The starting design is a 69-residue minibinder with three helices, modelled against a sulfotransferase domain-containing protein from Symbiodinium.

Target sequence: MGERMFEGLWEVLGYNQYSVRTEPCYVKLDCRNWDSPVRFWFDFYSPEIHEEESRRAANRTLRLAGCVRNPLTMIASAYCYHHRGMEKWHPLFGRGEVVHMSPQVGLPYVAEQMTEMIENMTGLYEFERKDTLRIRYEIAVASSEGFDSEANRLLDFWLEGAQISPEDRQTALEGARIGDLHRHPGAQEPGHTNDADCEKTALRAAFAMPAPLLAKYQSFARRLGYPYTAEELLGTV

Starting binder: GSLRRLLMAIAMFFLMMRFQMSGFEFDDNFEDDFLEEYEERRRRRGDDDDDIDFDDFYDAFQEFVESRQ

Helix 1 makes most of the contacts, laying binder I10, F13, F14, M17 and M21 along a largely hydrophobic surface of target strands and helices. The following loop reaches target Y81, E87 and H90, while helix 3 runs past target I178 toward H192. Every structure and outcome here comes from computer prediction, and no binding has been measured. Mutations always refer to the binder.

## Mutant 1: L15M

Binder L15, in helix 1, rests against target I178. The sequence containing L15M is predicted to bind about as tightly as the start. Methionine keeps that contact, though the binder moves somewhat, so either flexible or branched hydrophobic chains seem to serve. The mutation is not kept.

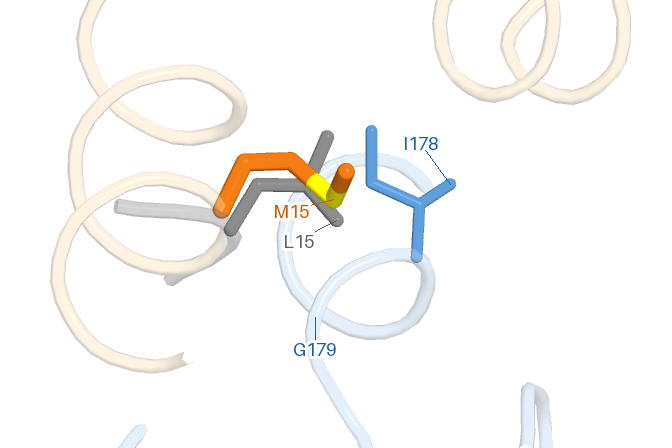
L15M near target I178 and G179, with the old side chain gray, the new one orange and target residues blue. Here and below, any dashes link polar atoms that lie close in one sampled model; the text goes by what most predictions agree on, which may be fewer bonds.

## Mutant 2: A11W

Binder A11 faces target G175 and I178. With A11W, the predicted association deteriorates, and the binder can no longer be placed reliably. Alanine opposite glycine lets two helices approach closely, which probably leaves no room for an indole ring. We stay with the starting design.

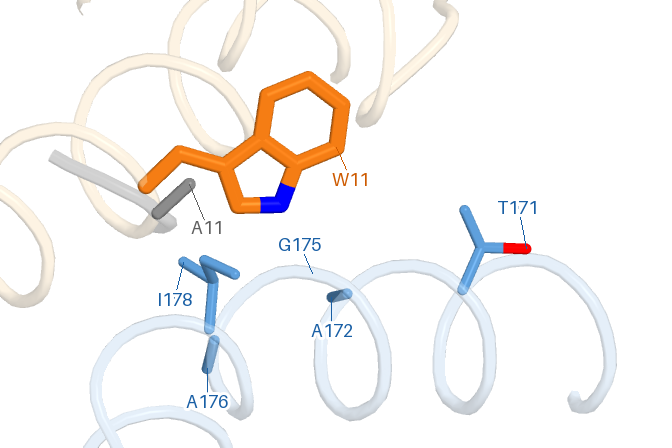
A11W with target T171, A172, G175, A176 and I178.

## Mutant 3: F14L, M21F, Q62E

Binder F14 sits among target F147, A151, L154 and A176. Binder M21 contacts target C67, V68, R69, M74 and Y137, and binder Q62 hydrogen-bonds to the backbone of target Q188.

The triple mutant is expected to stick less well than the start and is dropped. Its placement is too uncertain to read contacts from. Leucine might underfill its pocket, or a rigid ring might not fit where methionine bends, but the effects cannot be separated.

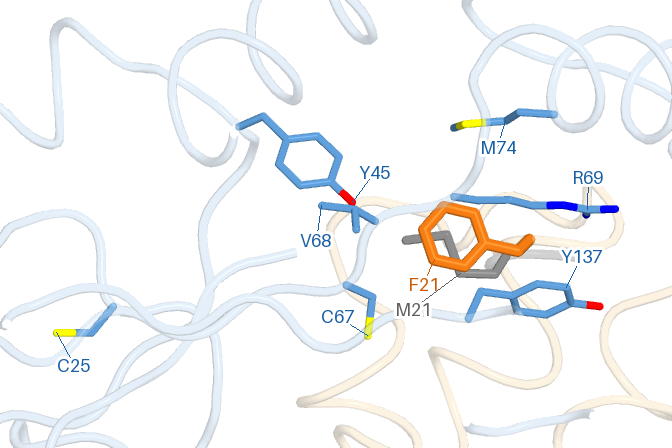
M21F with target C67, V68, R69, M74 and Y137.

## Mutant 4: F24Y, F54D

Binder F24, in the loop, touches target Y81, E87 and H192, while F54 in helix 3 covers target T171, E174, G175 and I178. Modelled binding comes out essentially unaltered.

The binder repositions, leaving Y24 without a consistent partner and D54 almost out of contact. Helix 1 picks up contacts with target C67, L154 and W158, which may compensate. Neither mutation is kept.

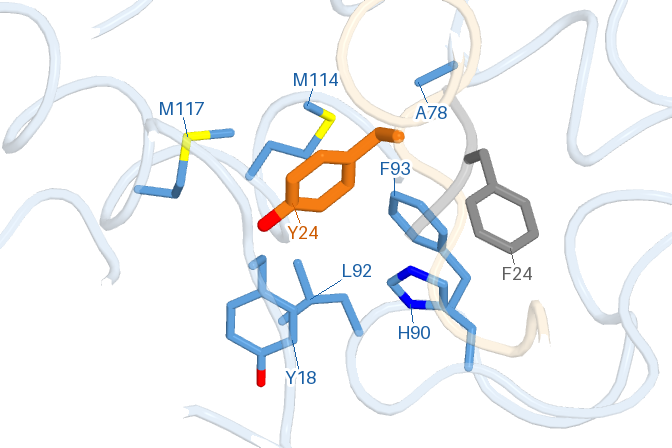
F24Y with target Y18, A78, H90, L92 and F93.

## Mutant 5: E25M

Binder E25 hydrogen-bonds to target H90 and lies near the similarly charged target D43. The sequence containing E25M is predicted to bind more tightly.

Methionine nestles against target Y18, H90 and L92, and binder D28 and N29 gain hydrogen bonds to target K28. Relief of charge repulsion is a likely reason, perhaps helped by the new hydrophobic contact. This becomes the best design so far.

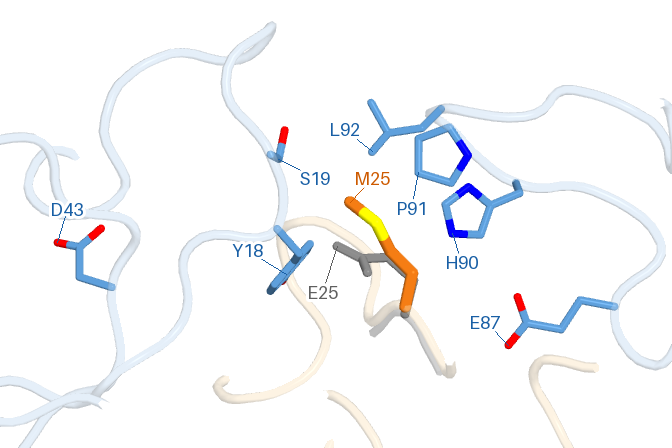
E25M with target Y18, D43, H90 and L92.

## Mutant 6: M25G, D32E

Binder M25 lies against target Y18, H90 and L92, and D32 in helix 2 only grazes target K28. With both mutations, the modelled association improves, and the pair is carried forward.

The backbone of G25 hydrogen-bonds to target E87, and the longer E32 reaches target R32 to form a salt bridge. Either could be responsible. Glycine, like methionine, keeps negative charge away from target D43.

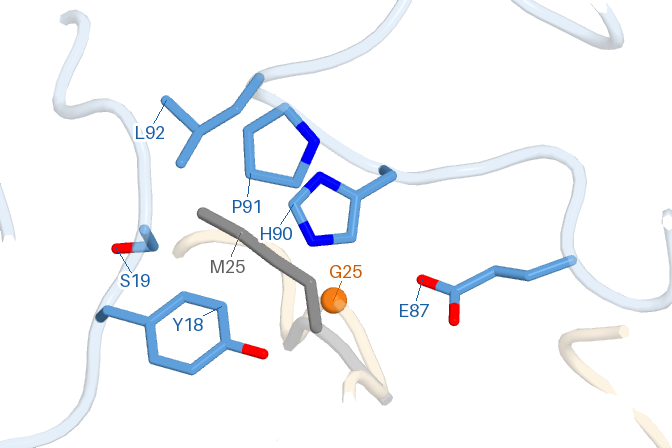
M25G with target Y18, E87, H90 and L92.

## Mutant 7: L7W, F54Y

Binder L7 contacts target T171 and A172, and F54 now sits over target E174 and G175. This mutant is expected to stick about as well as the best design so far.

In a shifted pose, W7 touches target T171 and G175, and Y54 hydrogen-bonds to the backbone of target T171. This patch appears to accept larger rings without rewarding them, and neither is kept.

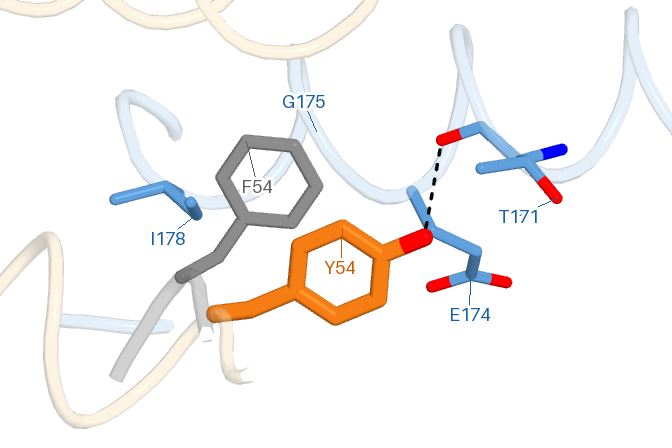
F54Y with target T171, E174, G175 and I178.

## Mutant 8: Q20M, E36D

Binder Q20 leans on target Q17 and Y18 and makes a backbone hydrogen bond with the latter. Binder E36 has no regular partner. The prediction is impaired binding, so the pair is discarded.

M20 only brushes target Y18, and D36 hardly reaches target E3. Losing the glutamine's interactions is a plausible cost, though the other mutation may contribute.

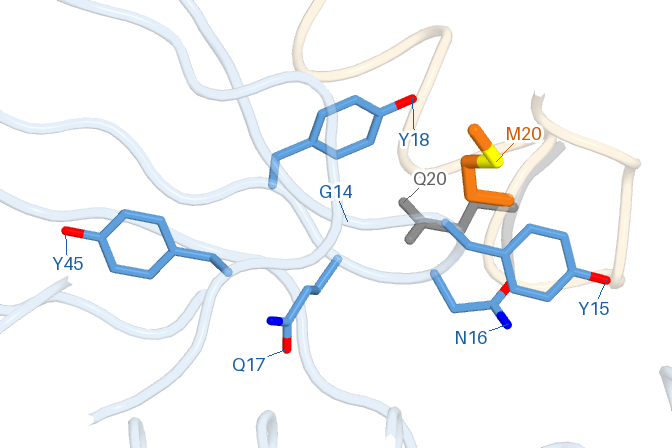
Q20M with target Y15, N16, Q17 and Y18.

## Mutant 9: I10V

Binder I10 is surrounded by target L154, L155, A172 and A176. The sequence containing I10V is predicted to bind with much the same tightness. Valine contacts target W158 and A176, suggesting that a slightly smaller branched hydrophobe is adequate. Isoleucine stays.

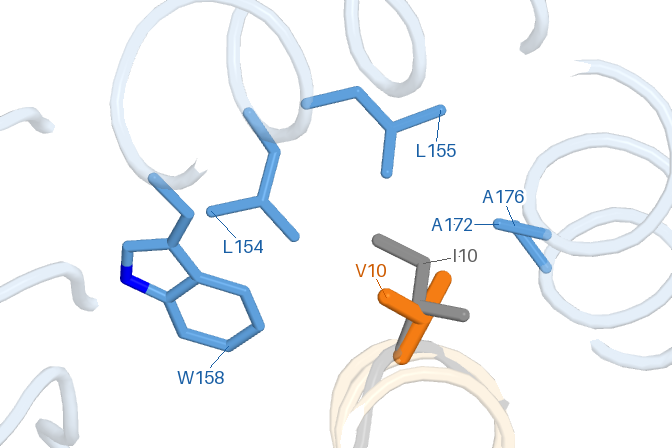
I10V with target L154, L155, W158, A172 and A176.

## Mutant 10: Q20M, S22Q, L35E

Binder Q20 meets target Q17 and Y18, S22 hydrogen-bonds to target Y137, and binder L35 makes no lasting contact. With these mutations, the computed association deteriorates, and none is kept.

Q22 retains the hydrogen bond, E35 finds no partner, and M20 lies against target Y15, Q17 and Y18 without the backbone hydrogen bond. Its recurrence makes Q20M the suspect, although it has not been tested alone.

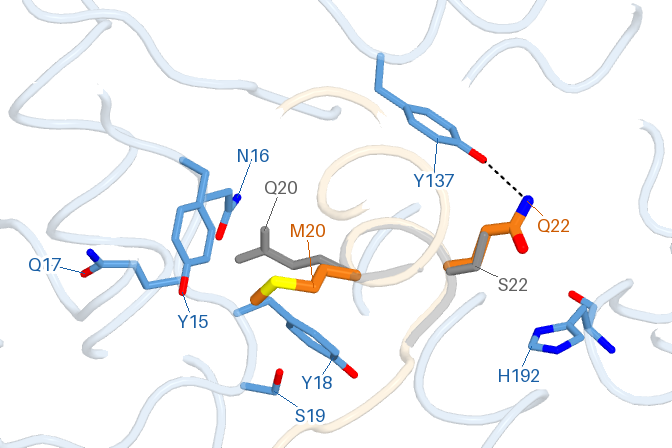
S22Q and Q20M with target Y15, Q17, Y18 and Y137.

## Mutant 11: A11N, F26Y

Binder A11 touches target I178, while loop residue F26 skims target Y18, S19 and P91. This mutant is expected to stick far worse than the best design so far and is set aside.

N11 sits against target G175 and I178, Y26 stays marginal, and binder L3, L6 and I10 each lose contact with part of the target. Given the A11W result, crowding at position 11 is a reasonable inference, though F26Y cannot be excluded.

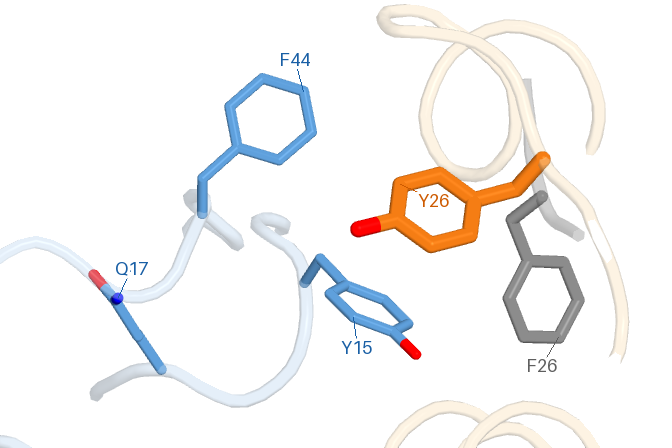
F26Y with target Y15, Q17 and F44.

## Mutant 12: F19Y, G25M, Y58R

Binder F19 lies against target E189 and H192, the G25 backbone bonds to target E87, and binder Y58 contacts target I178 and A187. Modelling gives improved binding, making this the best design so far, with E32 retained.

Y19 keeps the ring contacts and adds a hydrogen bond to target E189, a natural partner for a hydroxyl. M25 returns to target H90 and L92, so glycine is not essential, and R58 still touches target I178. The credit cannot be divided among them.

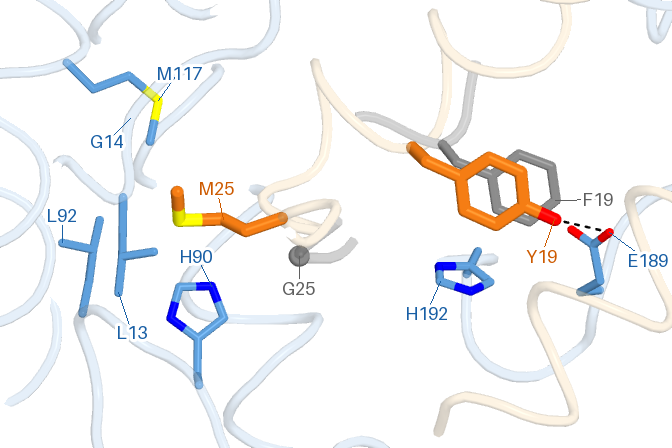
G25M and F19Y with target H90, L92, E189 and H192.

## Mutant 13: E31A

Binder E31, in helix 2, touches target F42 and hydrogen-bonds to its backbone. The sequence containing E31A is predicted to bind about equally tightly. Alanine keeps the contact but loses the bond, which therefore seems dispensable. The mutation is not adopted.

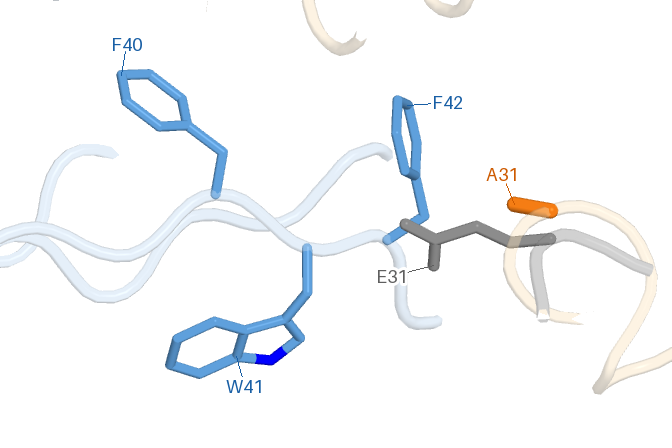
E31A with target F40, W41 and F42.

## Mutant 14: F13M

Binder F13 occupies a pocket lined by target A65, G66, C67, I135, L154 and W158. With F13M, the predicted association deteriorates sharply.

The binder is displaced: methionine lies toward target F40, F42 and W158, and binder I10 loses target L154 and A176. A broad, rigid ring apparently anchors helix 1 in a way that a thin, flexible chain cannot. Phenylalanine stays.

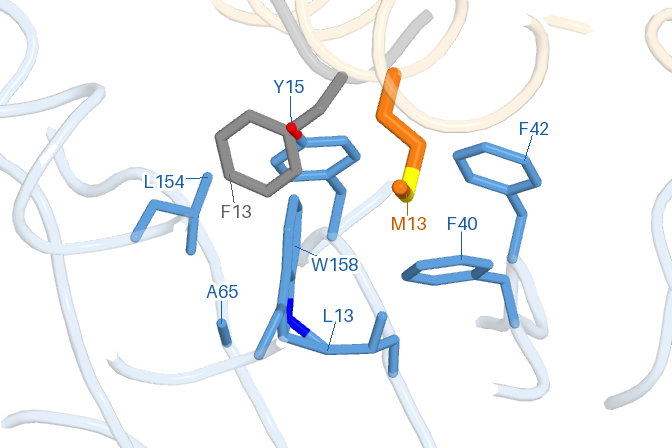
F13M with target F40, F42, A65, L154 and W158.

## Mutant 15: D28S, F54P, F57Q

Binder D28 and F57 lightly touch target F44 and I178, respectively, and binder F54 covers target T171, G175 and I178. This mutant is expected to stick much less well than the best design so far and is dropped.

S28 contacts target F44, P54 keeps target G175 and I178, and Q57 has no stable partner. These modest changes hardly explain the fall. Proline may distort helix 3, or losing both rings may loosen the binder's own core.

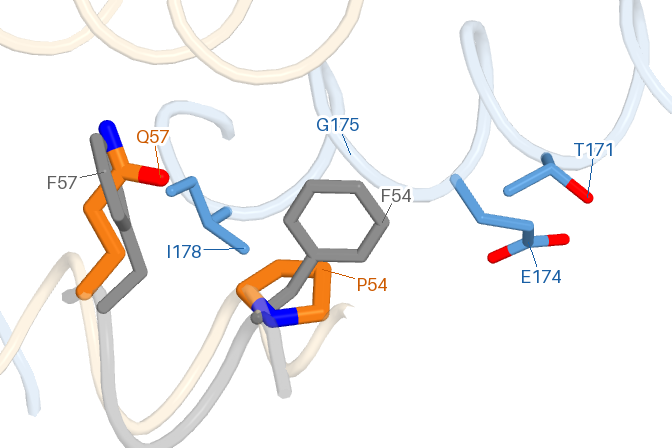
F54P and F57Q with target T171, E174, G175 and I178.

## Mutant 16: R18L, S22Q, F54L

Binder R18 now rests on target L181, S22 loosely neighbours target Y137 and nearby residues, and F54 covers target T171, G175 and I178. The computed result is roughly unaltered binding, and nothing is carried forward.

L18 contacts target G179 and L181 and makes a backbone hydrogen bond with target Q188. Q22 bonds to target Y137, and L54 meets target E174, G175 and I178. Leucine seems able to supply the nonpolar contact at both 18 and 54.

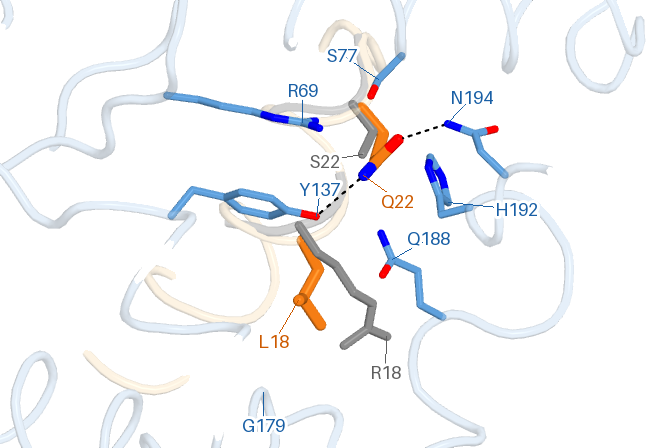
S22Q and R18L with target Y137, G179, Q188 and H192.

## What the target wants

The best design overall is mutant 12, which differs from the start by F19Y, E25M, D32E and Y58R. It is predicted to bind far better, with a confidently modelled interface.

Final binder: GSLRRLLMAIAMFFLMMRYQMSGFMFDDNFEEDFLEEYEERRRRRGDDDDDIDFDDFRDAFQEFVESRQ

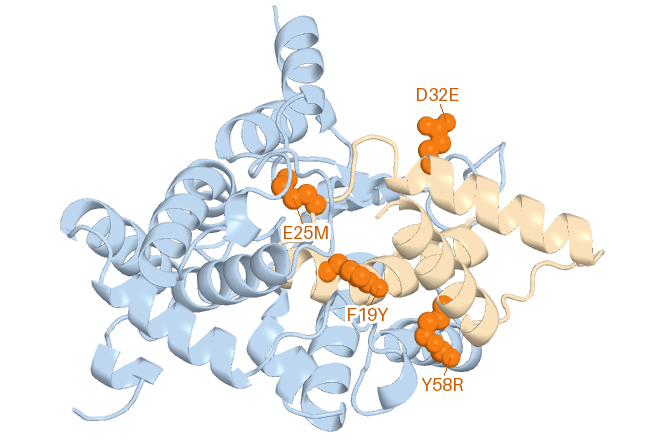
The final complex, with the target pale blue, the binder pale orange and side chains that differ from the start as orange spheres.

The predictions favor a hydrophobic helix 1 anchored by phenylalanine at 13, with alanine at 11 where it closely approaches the target. Binder F14, M17 and M21 complete this face and are best left in place, though none was tested alone. Positions 10 and 15 accept similar hydrophobes.

At 25, they favor an uncharged residue near target D43, with methionine the only individually demonstrated gain. Tyrosine at 19, facing target E189, glutamate at 32 and arginine at 58 are supported only in combination. Positions 7, 18, 22, 31 and 54 look more forgiving.

The models argue against bulk at 11, methionine at 13 and an acid at 25. Less certainly, they also disfavor methionine in place of glutamine at 20 and proline at 54.